# Substitutions in a minibinder against a *Sphaerobolus stellatus* lectin domain protein

The target was the CCL2-like lectin domain-containing protein from *Sphaerobolus stellatus*.

Target sequence: MQFLYIFTAFLLAPQVSFSLVTSPADGHYAILNAIISPQGSPVAITFNGNGNAAIVTPFIPGALNQTWTLTSASATTQTVHSTLNGLEVQPATGGDFIIVATPAGNAWTITTGTYTLIQNTRNTTSVGVAASTSGETVTIISGSGTSRERWVLLPV

Starting binder sequence: MIEEILERASKLSEEQLRELARRVLEKLEAEGLGMKGFKVQHLEKMSKDLLIDFMYFVYEGLPAESKEEIAEFIEEVLEVLEEEQ

Backbone model:
């Protein structure tokens, strides 16, 4: 049973998505946290003002403040910009959260295949959230592979 | 169980995988288990990787008592789609 064996290895090495780990196509996406609330209302990364930390709020189809543009910066990295206003997702200076601010070319390693991870290119940290609850701050966490750092990209 | 099922699904063409995801979404909506704000139209631009992620995401969010039924439904649709290859 090849898949069952891989499933066991997956518990020990969760990134094994069976050769499906790839960068997403450039384009426009809503970015949903992989934790689903008890009401089945997933939360999406949401623009919360220039220079502010991004937050998660309930997903609303077509909401421009929940639409992000992924653009290749290298063969393996992409920048993330608010489709609404072109401001860029960046790690906060001196904090453990992301901000959305004037573009500076901050690229992320974004991979799909068993959840989407949005990883800092210079260390092992990734974009996450403490809870899948409306208003929670989008943070930078240790890349432990928990559901808090797992996302689903919805092309829009 | 679901990982094994989704490994089989990954061998379908992108269009067949999208059809599987569409049928899963429709089944869930019919049973009152659909995700709020998500529409079948969202599937139209998904690559295979995103379709697999989506199905796993939706499955993991189900009530425990529904998971076996939905996994069996996915297998039934898979068998139909695999025969069309």
């Amino acid at each position: 049973m090849q898949f069952l064996y891989i499933f066991t290895a997956f518990l020990l090495a969760p990134q094994v998505s069976f050769s499906l780990v790839t960068s997403p196509a450039d384009g426009h996406y809503a970015i949903l946290n992989a934790i689903i609330s008890p009401q089945g209302s997933p939360v999406a990364i949401t623009f919360n003002g220039n220079g502010n930390a991004a937050i998660v709020t309930p997903f609303i189809p077509g909401a421009l403040n929940q639409t992000w543009t992924l653009t290749s910066a290298s063969a393996t990295t992409q920048t993330v910009h608010s489709t609404l206003n072109g401001l860029e997702v960046q790690p906060a200076t001196g904090g453990d959260f992301i901000i959305v601010a004037t573009p500076a070319g901050n690229a992320w390693t974004i991979t799909t295949g068993t959840y989407t991870l949005i990883q800092n290119t210079r260390n092992t940290t990734s974009v996450g959230v403490a809870a899948s609850t409306s208003g929670e701050t989008v943070t930078i966490i240790s890349g432990s592979g928990t559901s808090r750092e797992r996302w689903v990209l919805l092309p829009v | 169980m679901i990982e094994e099922i989704l490994e089989r699904a990954s061998k379908l063409s992108e269009e067949q995988l999208r059809e599987l995801a569409r049928r899963v979404l429709e089944k869930l909506e019919a049973e009152g288990l659909g995700m709020k704000g998500f529409k079948v139209q969202h599937l139209e631009k998904m690559s295979k990787d995103l379709l697999i992620d989506f199905m796993y995401f939706v499955y993991e969010g189900l009530p425990a008592e529904s998971k076996e039924e939905i996994a069996e439904f996915i297998e039934e649709v898979l068998e139909v789609l695999e025969e069309e290859q």

All structures and effects described here come from computational prediction and may not reflect real binding.

## Round 1: L50F

Binder Leu50, in helix 4, rested against target Thr112, Leu153 and Pro155. After L50F, the binder was predicted to hold on far more loosely than the starting design. The variant could not be placed reliably, perhaps because the ring did not fit the space leucine had filled.

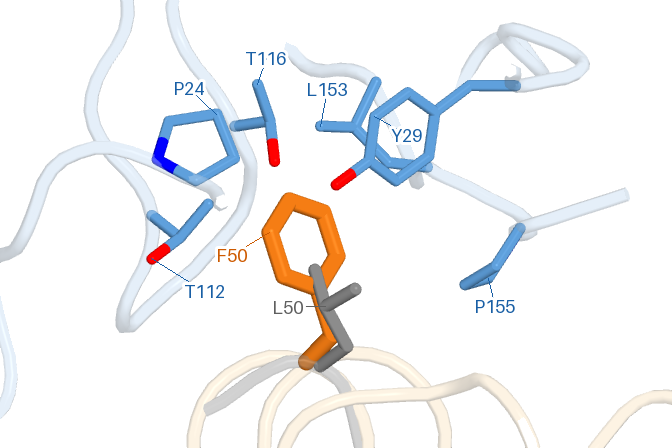
L50F overlaid on the earlier pose near target Thr112, Leu153 and Pro155, with the old side chain gray, the new one orange and target residues blue. Each close-up shows one of several predicted models, with close polar atoms joined by dashes; the discussion ignores those that don't recur across predictions.

## Round 2: M35I

Binder Met35, in a loop, touched target Ile36. The predicted effect of M35I on binding was neutral. Isoleucine met target Pro38 and Pro42 instead, apparently trading one hydrophobic contact for another. The starting sequence remained the working design.

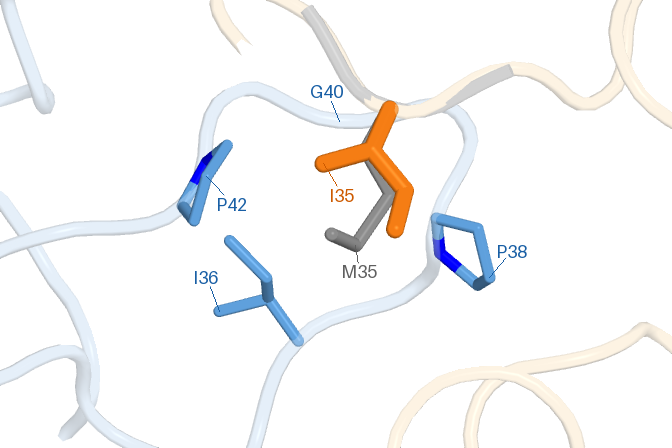
M35I beside target Ile36, Pro38 and Pro42.

## Round 3: E4R+D53M

Binder Glu4, in helix 1, had no lasting target contact, while Asp53, in helix 4, lay against target Thr114 and Tyr115 and hydrogen-bonded to their backbone. Set against the working design, the variant was far inferior in predicted binding. No dependable complex emerged. Methionine cannot reproduce the carboxylate's bonds, a plausible cause, although the two substitutions were not separated.

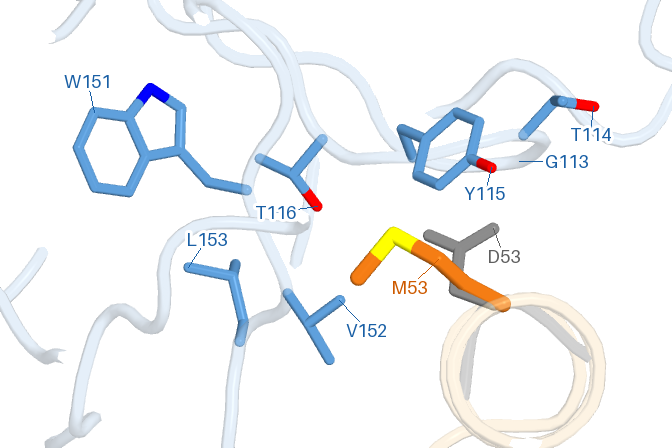
D53M overlaid on the earlier pose near target Thr114 and Tyr115.

## Round 4: S47N+D49G

Binder Ser47, in a loop, made no persistent contact, and Asp49, in helix 4, hydrogen-bonded to target Thr22 and Thr112. Following S47N+D49G, the binder was expected to bind more tightly, and this became the working design.

Asn47 grazed target residues Thr22 to Ala25, and Gly49 only brushed the threonines and Gly113. Binder Lys48 gained target Leu20, and Leu50 exchanged target Pro155 for Tyr29. Removing the aspartate side chain may have let the helix settle differently, but neither substitution could be credited alone.

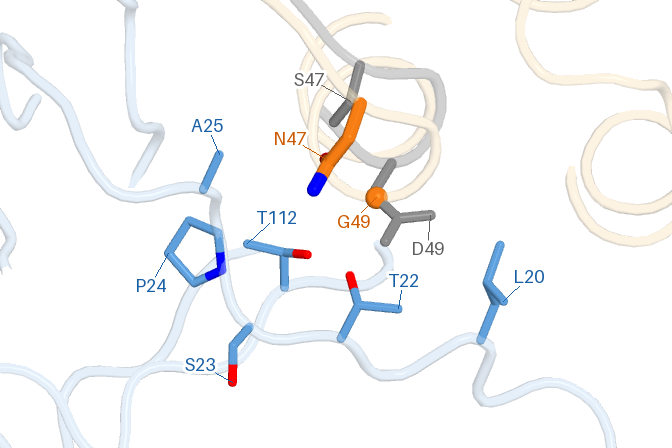
S47N+D49G beside target Thr22, Ser23, Pro24 and Thr112.

## Round 5: H42Q

Binder His42, in helix 3, now leaned on target Leu154. The H42Q variant was modelled as far tighter than the working design and replaced it. Gln42 hydrogen-bonded to the backbone of target Pro155, while binder Met35 and Phe54 gained contact with Leu154. The flexible amide probably reached the backbone more easily than the ring, leaving Leu154 to hydrophobic partners.

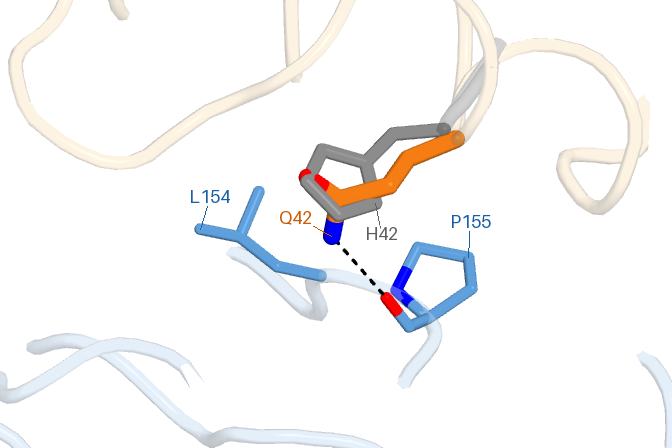
H42Q beside target Leu154 and Pro155.

## Round 6: N47I+L50I

Binder Asn47 by now hydrogen-bonded to the backbone of target Ser23, and Leu50 sat against target Pro24, Tyr29 and Leu153. After N47I+L50I, the predicted grip was much looser, and the pair was discarded. The binder's position became uncertain. Isoleucine's side chain cannot hydrogen-bond at 47, and its early branch may have fitted poorly at 50. Either could have been responsible.

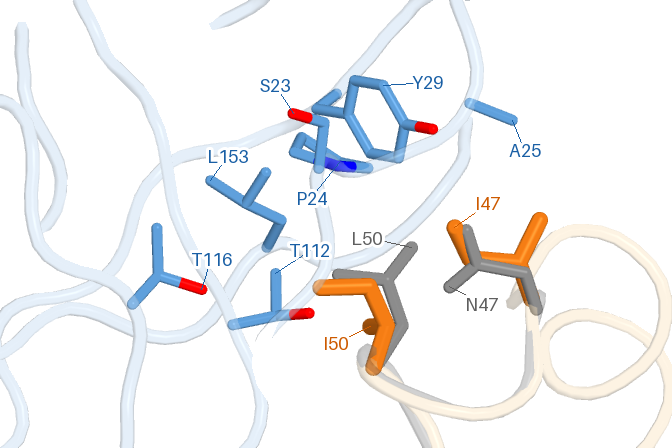
N47I+L50I overlaid on the earlier pose near target Ser23, Pro24, Tyr29 and Leu153.

## Round 7: F38L

Binder Phe38, in a loop, contacted target Leu154. The computed effect of F38L was strongly unfavorable for binding, so phenylalanine stayed. Leucine still touched Leu154, but binder Met35 left target Pro38 and Leu154 for Ile36, and binder Leu33 lost a backbone hydrogen bond to target Gln39. The larger ring may have supported the surrounding loop.

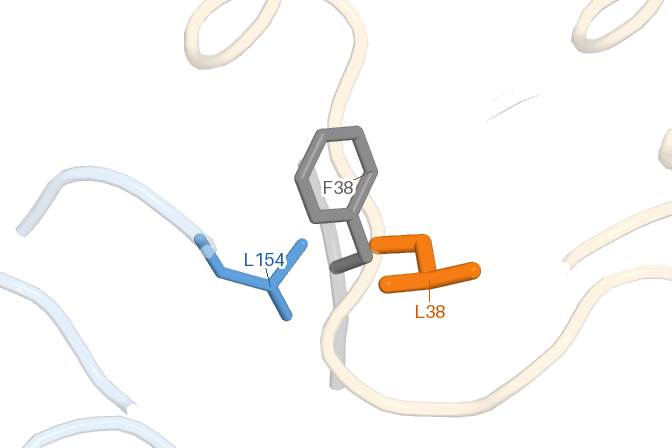
F38L beside target Leu154.

## Round 8: M35P+G61N

Binder Met35 touched target Pro38, Phe59 and Leu154, while Gly61, in helix 4, skimmed target Ser37 and Gln39. Compared with the working design, the variant's predicted binding was far inferior, and it was dropped.

Both new residues met target Ile36, and Asn61 hydrogen-bonded to the backbone of target Ala34 and Ile36. However, the binder shifted, losing the backbone bonds made by its Gln42 and Asn47. A proline-stiffened loop or added bulk at 61 might have caused the move.

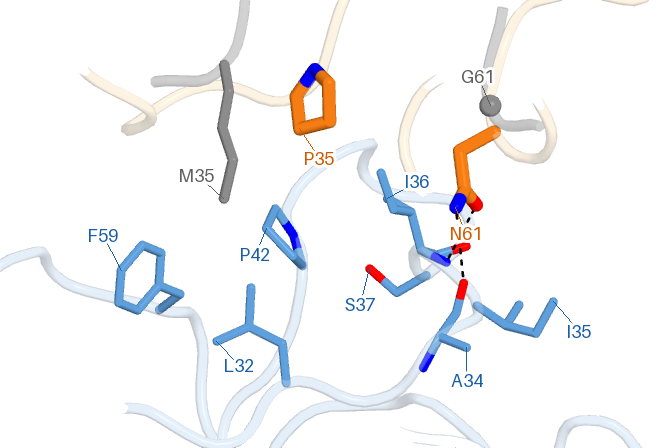
M35P+G61N beside target Ala34, Ile36 and Phe59.

## Round 9: M35I

Binder Met35 again started against target Pro38, Phe59 and Leu154. Following M35I, the binder was expected to bind less tightly, so methionine was kept. Isoleucine retained only Pro38, which binder Val58 no longer touched. Methionine's length probably mattered more than in round 2 because it now bridged several target residues.

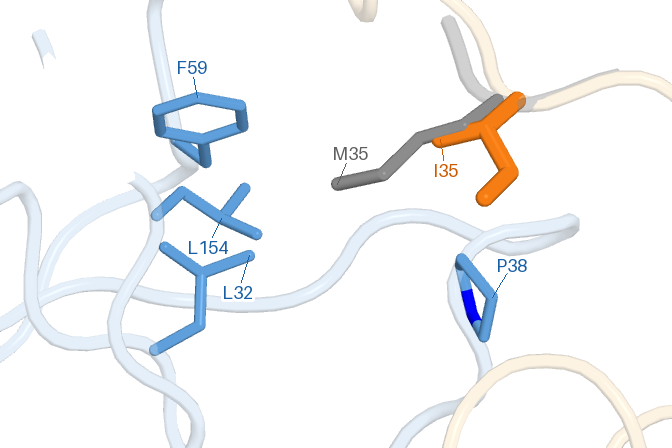
M35I beside target Pro38, Phe59 and Leu154.

## Round 10: Y56E+G61A

In helix 4, binder Tyr56 lay against target Thr114 and Tyr115, with a backbone hydrogen bond to the latter, and Gly61 lay just within reach of target Ser37 and Gln39. The variant was modelled as tighter and became the working design.

Glu56 kept contact with Tyr115, and Ala61 nestled against target Ile36. Binder Phe38 gained target Leu32, while Met35 moved to target Pro42. Alanine offers a small hydrophobic surface and suits a helix better than glycine, but its share of the gain was not isolated.

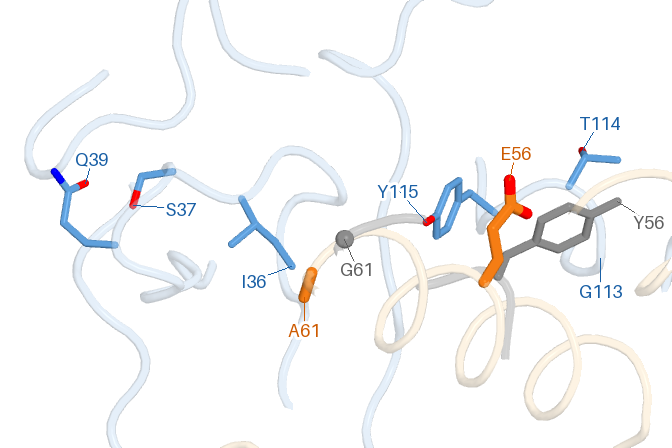
Y56E+G61A beside target Ile36, Thr114 and Tyr115.

## Round 11: E7M+K48E

Binder Glu7, in helix 1, touched target Phe18, and Lys48 touched target Leu20. After E7M+K48E, the binder was predicted to hold on about as tightly as the working design, which was retained. Neither new residue kept a stable contact, though binder Lys36 gained target Pro61. The lost contacts were probably peripheral.

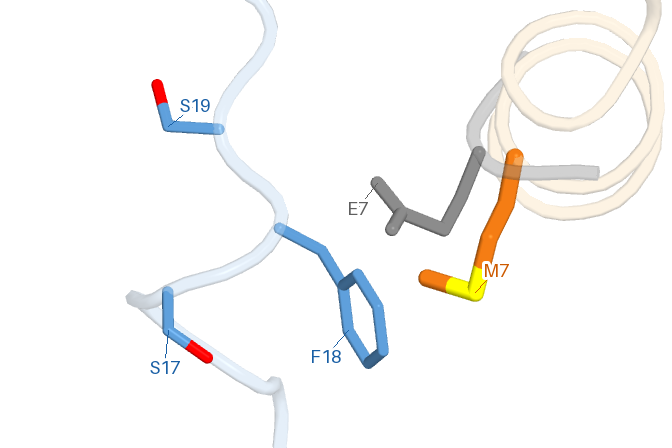
E7M beside target Ser17, Phe18 and Ser19.

## Round 12: E83A

Binder Glu83, in helix 5, had no regular partner on the target. The computed effect of E83A was neutral, and it was not adopted. Alanine also lacked a partner, consistent with a position outside the interface.

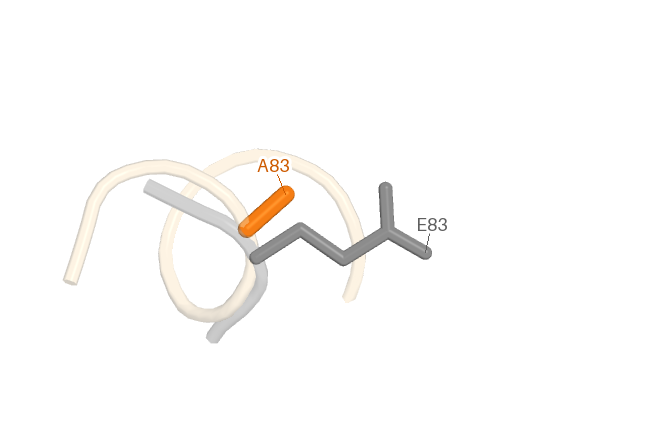
E83A, with no target residue close enough to draw.

## Round 13: M35I+L62A

Binder Met35 now rested on target Pro42, while Leu62, in a loop, made no lasting contact. The variant's predicted binding was indistinguishable from that of the working design, which stood. Neither new residue engaged the target. Binder Ser10 gained target Leu20, and Phe54 lost target Leu154. With methionine no longer bridging several residues, there may have been little to lose at 35.

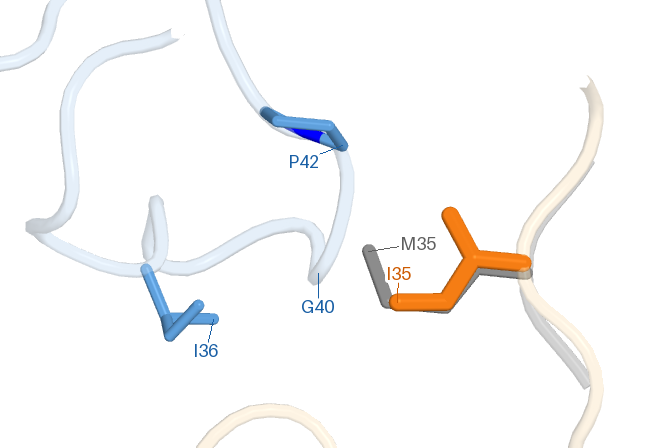
M35I near target Ile36, Gly40 and Pro42.

## Round 14: F38L

Binder Phe38 now spanned target Leu32 and Leu154. Following F38L, the binder was expected to bind less tightly, and phenylalanine again stayed. Leucine reached only Leu154, and a new backbone hydrogen bond between binder Gly49 and target Gly113 evidently did not compensate. As in round 7, the smaller side chain seemed to fill this space less well.

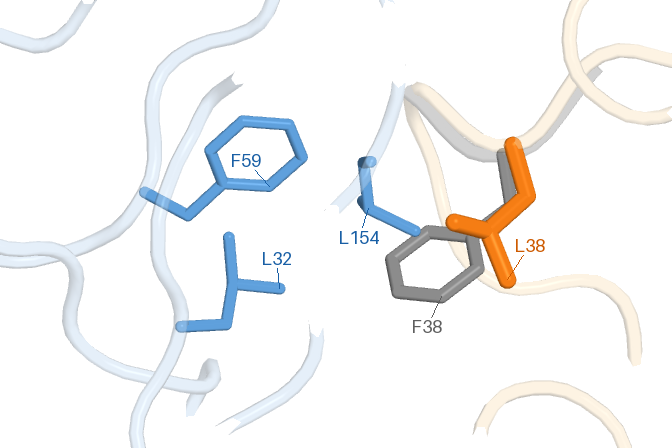
F38L beside target Leu32, Phe59 and Leu154.

## Round 15: K39E+E83A

Neither binder Lys39, in a loop, nor Glu83 touched the target consistently. The variant was modelled as on par with the working design and was not carried forward. Both positions stayed free of the target, although binder Phe38 picked up target Phe59. Their charges apparently mattered little.

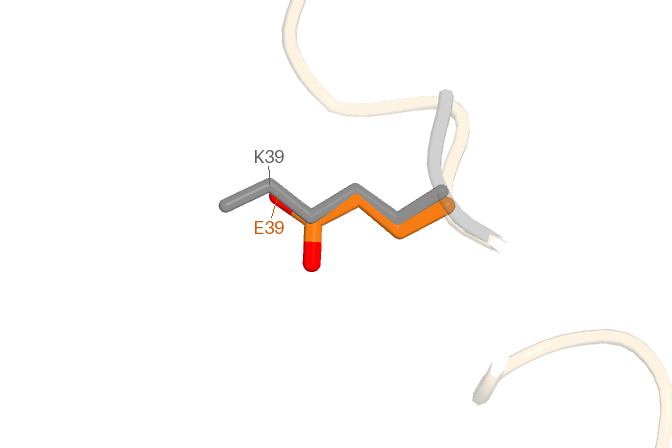
K39E, with no target residue close enough to draw.

## Round 16: D53F

Binder Asp53 now hydrogen-bonded to the target backbone from Gly113 through Thr116, and also to the Thr116 side chain. After D53F, the predicted hold was far looser, and the substitution was rejected. No reliable binding position was found. Like methionine in round 3, phenylalanine probably failed to satisfy the polar groups gathered around the carboxylate.

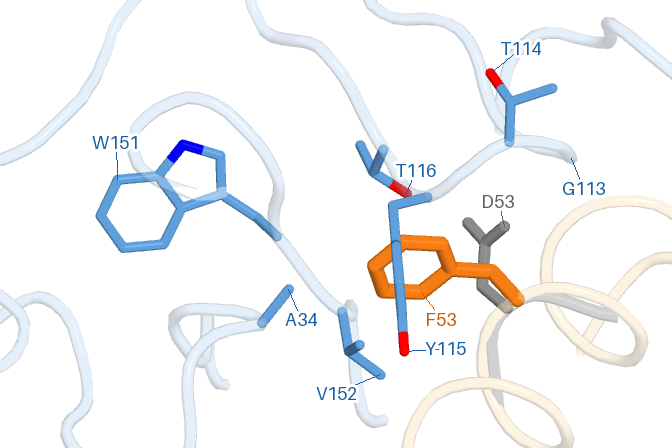
D53F overlaid on the earlier pose near target Gly113, Thr114, Tyr115 and Thr116.

## What this target wants from a binder

The best design came from round 10 and carried H42Q+S47N+D49G+Y56E+G61A. It was predicted to bind far better than the starting design, with a confidently modelled interface.

Final binder sequence: MIEEILERASKLSEEQLRELARRVLEKLEAEGLGMKGFKVQQLEKMNKGLLIDFMEFVYEALPAESKEEIAEFIEEVLEVLEEEQ

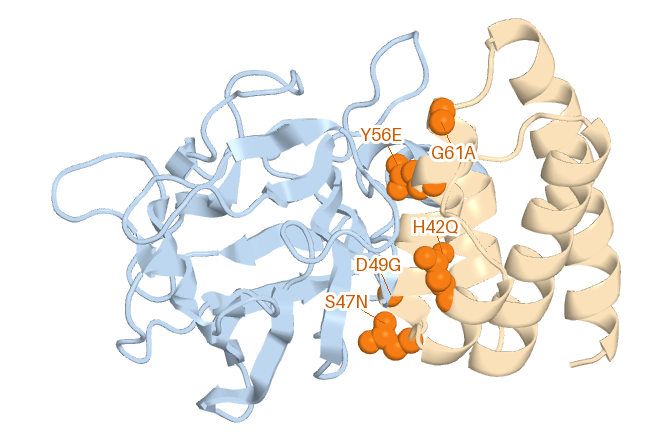
The final complex, with the target pale blue, the binder pale orange and side chains that differ from the start as orange spheres.

The predictions favor an interface built around binder helix 4. Position 53 wants aspartate, bonded to the target's Gly113 to Thr116 stretch. Position 50 suits leucine, fitted among target Pro24, Tyr29, Thr112 and Leu153. Outside that helix, position 38 prefers a phenylalanine spanning target Leu32 and Leu154. Binder Phe57, never substituted, covered a broad patch including target Leu32, Ala34, Ile36 and Val152.

Around this core, the predictions favor glutamine at binder position 42, beside target Pro155, although its hydrogen bond was absent from the final model. They also favor two pairs: binder Asn47 with Gly49, near target Thr22 and Ser23, and binder Glu56 with Ala61, against target Tyr115 and Ile36 respectively. Methionine is the safer choice at 35, while binder positions 7, 39, 48, 62 and 83 appear tolerant.

The predictions argue against hydrophobic replacements at 53, an aromatic ring at 50 and leucine at 38, as well as the pairs N47I+L50I and M35P+G61N.